# Antibody substitutions against the MPN domain of CT0611

The antibody covers a surface of strand, helix and loop, including the C-terminal tail, on the MPN domain of UPF0758 protein CT0611 from Chlorobaculum tepidum.

Target sequence: KVKGARDVFEYMKGRIPDETKEHLFVLFLSTKNQILRHETITIGTLTASLIHPREIFKAAIRESAHSIILVHNHPSGDVQPSNADKQVTSILKKAGDLLQIELLDHVIVGNNDWFSFRDHALL

Starting antibody Fv: VH: QVQLVQSGAEVKKPGSSVKVSCKASGYTFNIYTMSWVRQAPGQGLEWMGRIALINDKTNYAQKFQGRVTITADKSTSTAYMELSSLRSEDTAVYYCAREPTSNPSEDSGEYWGQGTTVTVSS VL: QSVLTQPPSASGTPGQRVTISCSGSSSDIGFYGVNWYQQLPGTAPKLLIYDSDYRPRGVPDRFSGSKSGTSASLAISGLQSEDEADYYCAAEGSGGNTIVFGGGIKLTVL

Backbone model:
Amino acid sequence: KVKGARDVFEYMKGRIPDETKEHLFVLFLSTKNQILRHETITIGTLTASLIHPREIFKAAIRESAHSIILVHNHPSGDVQPSNADKQVTSILKKAGDLLQIELLDHVIVGNNDWFSFRDHALL
Amino acid sequence: QVQLVQSGAEVKKPGSSVKVSCKASGYTFNIYTMSWVRQAPGQGLEWMGRIALINDKTNYAQKFQGRVTITADKSTSTAYMELSSLRSEDTAVYYCAREPTSNPSEDSGEYWGQGTTVTVSS
Amino acid sequence: QSVLTQPPSASGTPGQRVTISCSGSSSDIGFYGVNWYQQLPGTAPKLLIYDSDYRPRGVPDRFSGSKSGTSASLAISGLQSEDEADYYCAAEGSGGNTIVFGGGIKLTVL
């Protein structure tokens, strides 16, 4: 059960196959904030042009997800969001609002820390 | 060490405005969110609004929408809260507070200013 | 607007375990849970619990939080006289960009 960004960070421990590459994941959540499963969206440097809301929300609908959380790592370990991270988040927030599958947070994970878009009022 | 120092007490007449300042030191001002909370005498805490310094986005409690304006000056690391059309029930102690984060590697604490007493009377 | 309801007062004796409650709707105590604050007389509030059950550095481990459904609880074990204070819960309002405080509860240590 997810209660905040710490739980997202703990869930992702040991689940990033090659930490030298940037991975973007989506977590599909139930109405009780339980993680149904996660899915890898991209591997490699994140840009807005690589994100296809149709594919993400198709998967969310298939999973009967009530809501989603985005997670990605920065290989550098620096968890501050890039402009691309902010753009991707804005796009998926708008799509989720339209489809009523809320994007609850975007969490950038590092070695022993994270950055939560929710914690910084970026959603 | 993190410190939030607020401007001094104010006495105001009904219908006027007040602007309270909150000067921050001891941390990176531009990446945290500053909340404003008030407490009328003998009453509970009431959240007024926030400014996220990372993108200057503001959010206000519905009760204060239209009367409150929260701003910041990044060059002086100072946040401001202005409340207009003051009434006697706006008499309260006003606090600024740096919102906590969940990040265990940074200073994730929540820090409060000393409070600013605003008295509204004719 | 969202409403968080707390009983107006509670009491306990030194050494006891007391539980303080906070009730709201699922949109008020949903995904993000609640924060708990202690306010000693004449002082600014102090964060005791973040996101329902996380205890910030420097907060004694006798303070703990939990959430179940639309209700949240703060438990204080080994009650001490200095725990006499007002306690507030706070949660994100609808839409996730605002904060709502409960009405507060005065804890008396007998």

All structures and outcomes here are computed, and none has experimental confirmation. Numbering runs sequentially along each chain, without an antibody numbering scheme. Each step modifies the template, meaning the best design so far, and is compared with it.

## 1. Heavy-chain N103S

Is the heavy-chain N103S variant predicted to bind more tightly than the starting design? Yes, it is.

In CDR-H3, the asparagine hydrogen-bonds to the backbone of target W114. Serine keeps that bond, rests against W114 and adds a bond to target D113. Nearby, heavy-chain S105 gains hydrogen bonds to D113, and heavy-chain E106 bonds to target H120. The shorter side chain may let the loop settle against the target strand. N103S enters the template.

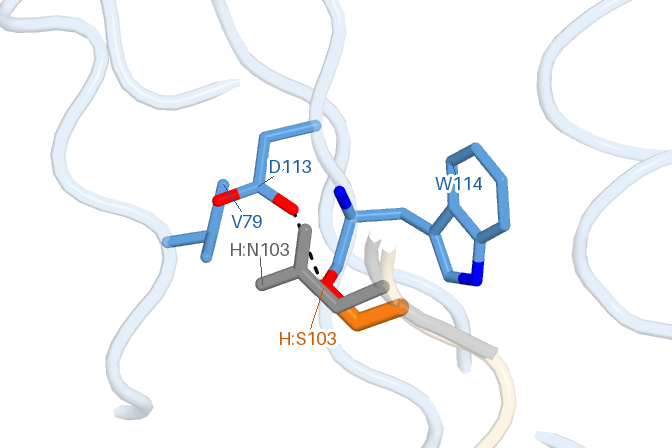
Heavy-chain N103S, with the old side chain in gray, the new one in orange, and target V79, D113 and W114 in blue. The close-ups each come from a single predicted structure, whose polar contacts are dashed; the description keeps to bonds found in a majority of the models.

## 2. Heavy-chain E106W

What does heavy-chain E106W do to predicted affinity? It leaves it about the same.

This CDR-H3 position trades its hydrogen bond to target H120 for packing against target Q80, F115 and H120. The broad ring may simply repay the lost polar contact. The template keeps glutamate.

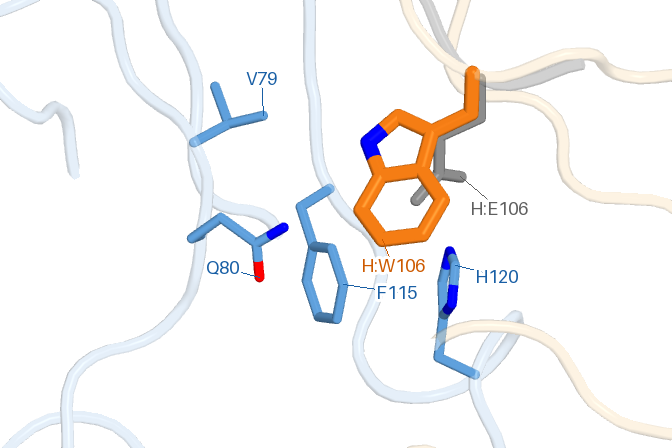
Heavy-chain E106W with target Q80, F115 and H120.

## 3. Heavy-chain P104V, light-chain Y50E and Y54E

What is the modelled binding outcome of heavy-chain P104V with light-chain Y50E and Y54E? A large reduction.

In the template, the CDR-H3 proline lies against target D113 and W114. Light-chain Y50, in the framework, hydrogen-bonds to target D119, while light-chain Y54, in CDR-L2, grazes target R6. The variant cannot be placed reliably, so its contacts are unknown. Added negative charge near D119 and loss of the rigid proline are both plausible causes. All three substitutions are dropped.

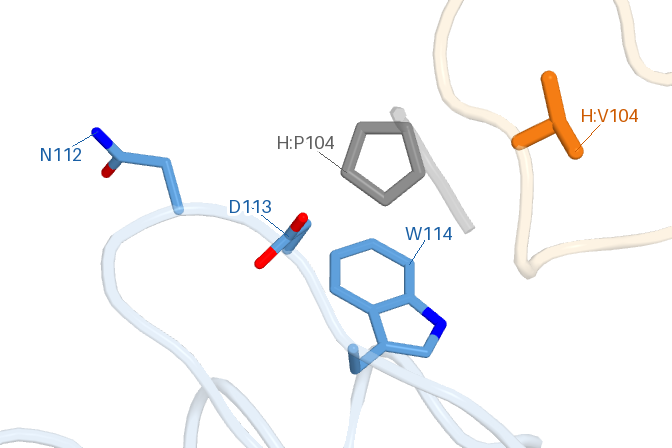
Heavy-chain P104V with target N112, D113 and W114.

## 4. Heavy-chain P104S

Would heavy-chain P104S be a gain or a loss for predicted binding? A loss.

Serine only brushes target D113 and W114, where proline fits snugly. Heavy-chain S103 loses its hydrogen bonds to both, and heavy-chain S105 loses its backbone bond to D113. Proline restricts backbone motion, so it probably holds its neighbours in position. It stays.

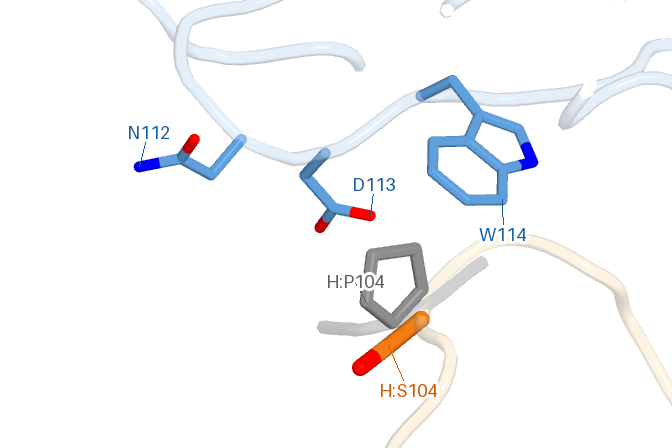
Heavy-chain P104S beside target N112, D113 and W114.

## 5. Light-chain D53Q

Is the light-chain D53Q variant expected to bind more tightly than the template? No, predicted binding is essentially unchanged.

A salt bridge from CDR-L2 to target K3 becomes a hydrogen bond, suggesting that a neutral polar partner serves this lysine about as well. The aspartate remains.

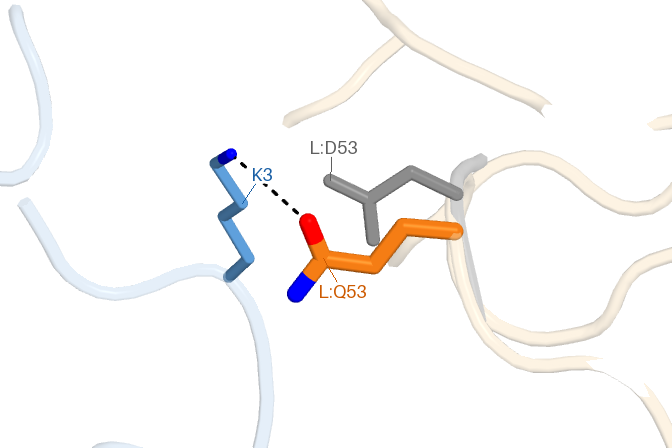
Light-chain D53Q beside target K3.

## 6. Heavy-chain I31V, light-chain F31I and Y50H

What do heavy-chain I31V and light-chain F31I and Y50H do to computed affinity? Together, they hardly move it.

In CDR-H1, isoleucine grazes target Q80 and H120, and valine only H120. In CDR-L1, isoleucine keeps the phenylalanine's packing with target N33 and L104 but gives up V2 and I69. Histidine loses the tyrosine's hydrogen bond to target D119. New contacts, including a bond from light-chain D28 to target N33, may compensate. None of these substitutions is kept.

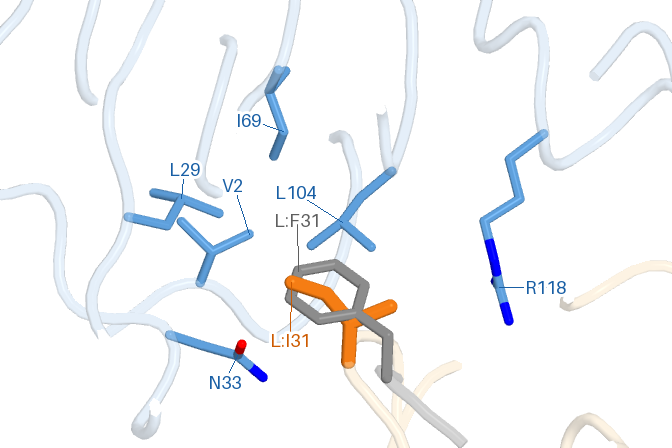
Light-chain F31I with target V2, N33, I69 and L104.

## 7. Light-chain G95R

What is the predicted binding outcome of light-chain G95R? A slight improvement.

The CDR-L3 glycine has no consistent contact, and arginine only just reaches target K93 and E102. Such marginal contacts do not explain the gain. G95R joins the template.

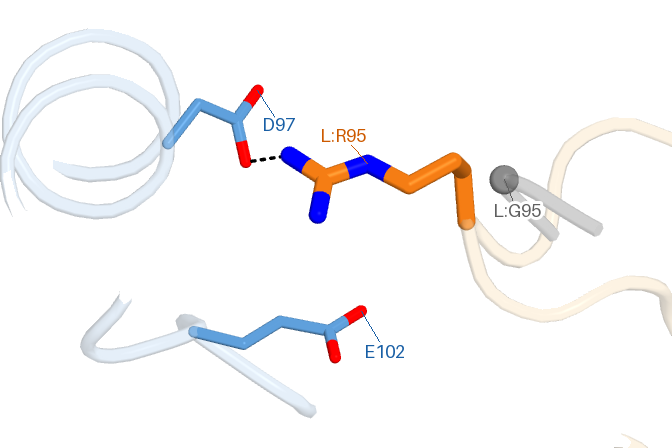
Light-chain G95R with target D97 and E102.

## 8. Light-chain R95D

Would light-chain R95D be a gain or a loss for modelled binding? Neither one.

Aspartate gives up the arginine's faint contact with target K93 and E102. Since reversing the charge matters so little, charge attraction is a doubtful explanation for step 7. Arginine stays.

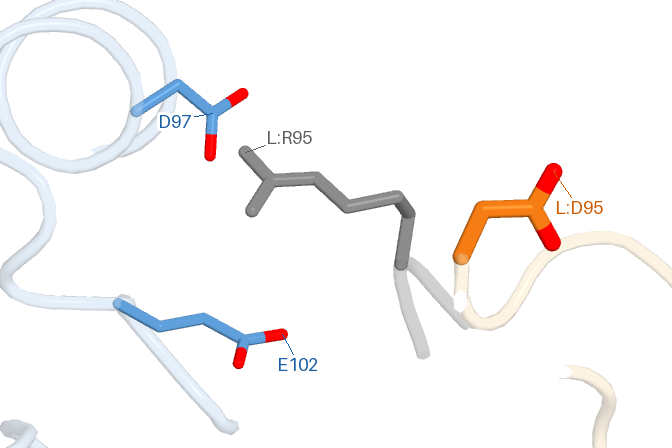
Light-chain R95D with target D97 and E102.

## 9. Heavy-chain T33V and S103N, light-chain R95G

Do heavy-chain T33V and S103N with light-chain R95G tighten predicted binding? No, it is essentially unchanged.

In CDR-H1, valine packs against target H120 and A121, which threonine only skims. The restored asparagine loses serine's bond to target D113 but keeps the one to the W114 backbone. Glycine, like arginine, sits at the fringe of target K93 and E102. Valine's packing may offset the reversal of two earlier gains. The template is unchanged.

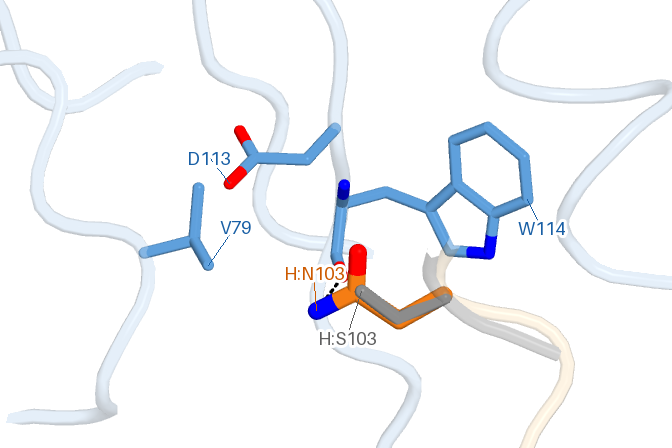
Heavy-chain S103N with target V79, D113 and W114.

## 10. Heavy-chain S102T

What does heavy-chain S102T do to expected affinity? It makes no real difference.

Threonine preserves this CDR-H3 serine's hydrogen bonds to target W114 and D119 and adds packing against D119. The shared hydroxyl seems to matter more than the extra methyl group. Serine is retained.

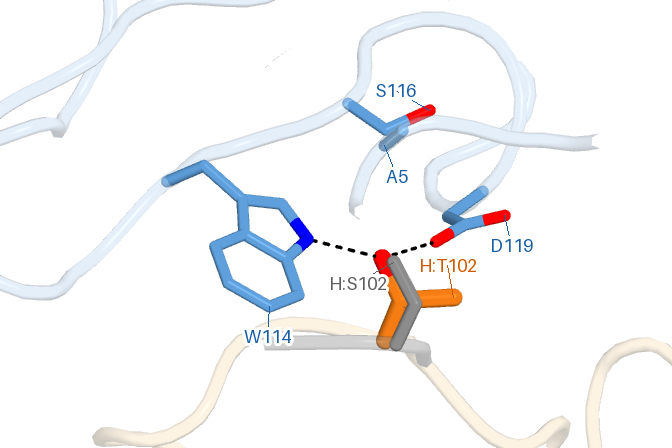
Heavy-chain S102T with target W114, S116 and D119.

## 11. Heavy-chain R50W

What is the computed binding outcome of heavy-chain R50W? No meaningful shift.

Arginine and tryptophan both make only glancing contact with target A121, so this CDR-H2 side chain appears to contribute little here. The template keeps arginine.

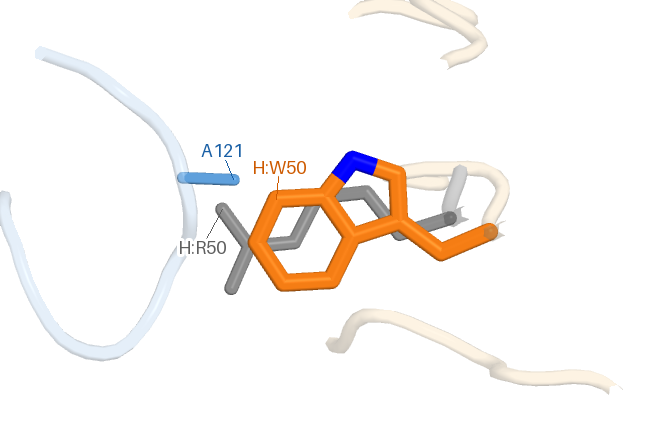
Heavy-chain R50W beside target A121.

## 12. Heavy-chain T33A, N55I and E106L

Would heavy-chain T33A, N55I and E106L together be a gain or a loss for predicted binding? A large gain.

In CDR-H2, isoleucine replaces asparagine against target L122, plausibly a better match for that nonpolar side chain. Alanine, like threonine, only skims target H120 and A121. Leucine gives up glutamate's hydrogen bond to H120 and lightly touches it and target Q80.

Around them, heavy-chain A52 gains packing with target A121, heavy-chain T101 bonds to target H120, and heavy-chain S102 adds a backbone bond to target W114. The loops may be seating better as a whole, but no single substitution can take the credit. All three enter the template.

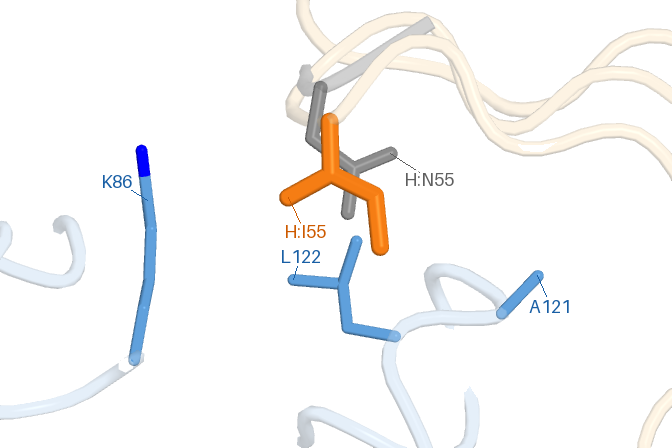
Heavy-chain N55I with target K86, A121 and L122.

## 13. Heavy-chain T101K

Does the heavy-chain T101K variant bind more tightly in the prediction? No, its modelled binding is far weaker.

This CDR-H3 threonine both rests against and hydrogen-bonds to target H120. With lysine, no dependable arrangement of the complex emerges. A long, charged side chain may not fit where the compact one sits. Threonine stays.

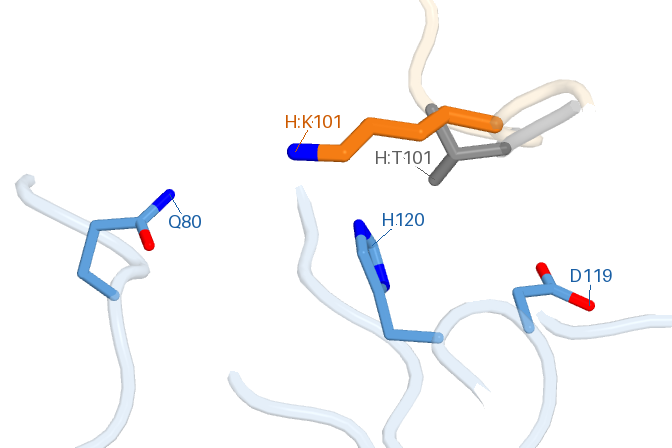
Heavy-chain T101K with target Q80, D119 and H120.

## 14. Heavy-chain I31Y

What does heavy-chain I31Y do to predicted affinity? It reduces it.

The backbone hydrogen bond between this CDR-H1 position and target H120 survives, so the local contact does not explain the loss. Elsewhere, light-chain Y32 loses its bond to target E102 and its packing with L104. The bulky ring might shift how the antibody sits. The substitution is dropped.

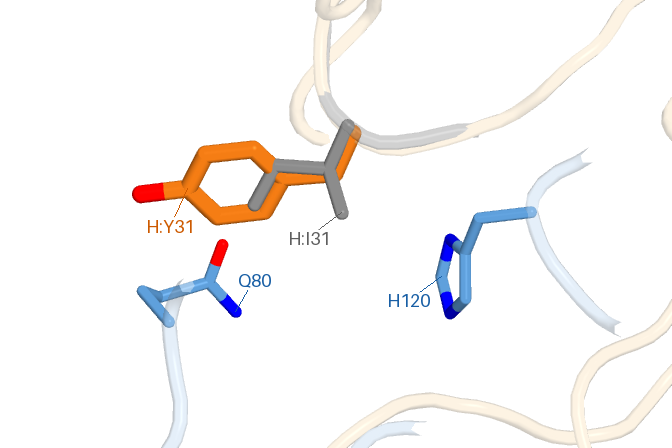
Heavy-chain I31Y with target Q80 and H120.

## The resulting design

The best design comes from step 12 and carries heavy-chain T33A, N55I, N103S and E106L with light-chain G95R. It is predicted to bind far better than the starting antibody, with moderate confidence in the modelled interface.

Final sequences: VH: QVQLVQSGAEVKKPGSSVKVSCKASGYTFNIYAMSWVRQAPGQGLEWMGRIALIIDKTNYAQKFQGRVTITADKSTSTAYMELSSLRSEDTAVYYCAREPTSSPSLDSGEYWGQGTTVTVSS VL: QSVLTQPPSASGTPGQRVTISCSGSSSDIGFYGVNWYQQLPGTAPKLLIYDSDYRPRGVPDRFSGSKSGTSASLAISGLQSEDEADYYCAAEGSRGNTIVFGGGIKLTVL

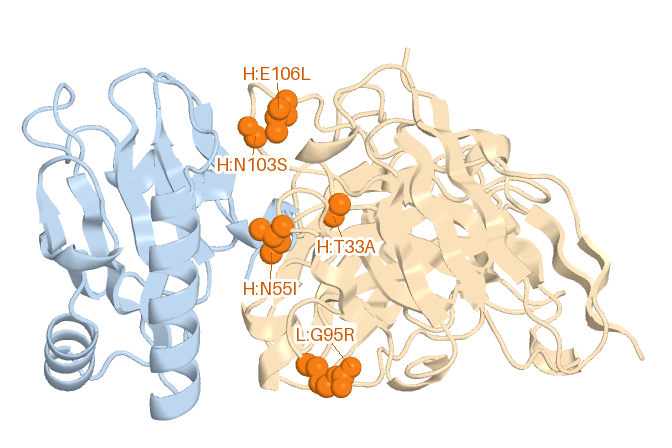
The whole final complex, with the target in pale blue, the antibody in pale orange, and side chains that differ from the start as orange spheres.

## What this target wants from a binder

The predictions favor compact CDR-H3 side chains against target D113, W114, D119 and H120. On the heavy chain, that means threonine at 101, serine or threonine at 102, serine at 103 and proline at 104, with S105 adding hydrogen bonds. They also favor heavy-chain A33, I55 and L106 as a set, with heavy-chain I54 and I55 offering nonpolar surface to target L122.

Light-chain F31 and Y32 cover target L104, and light-chain D53 and E92 pair with target K3 and R118, respectively. Glutamine serves about as well at light-chain 53, and light-chain 95 shows no clear charge preference.

The predictions argue against lysine at heavy-chain 101, tyrosine at heavy-chain 31 and replacing heavy-chain P104. Glutamates at light-chain 50 and 54 also warrant caution, although they appear only alongside loss of that proline.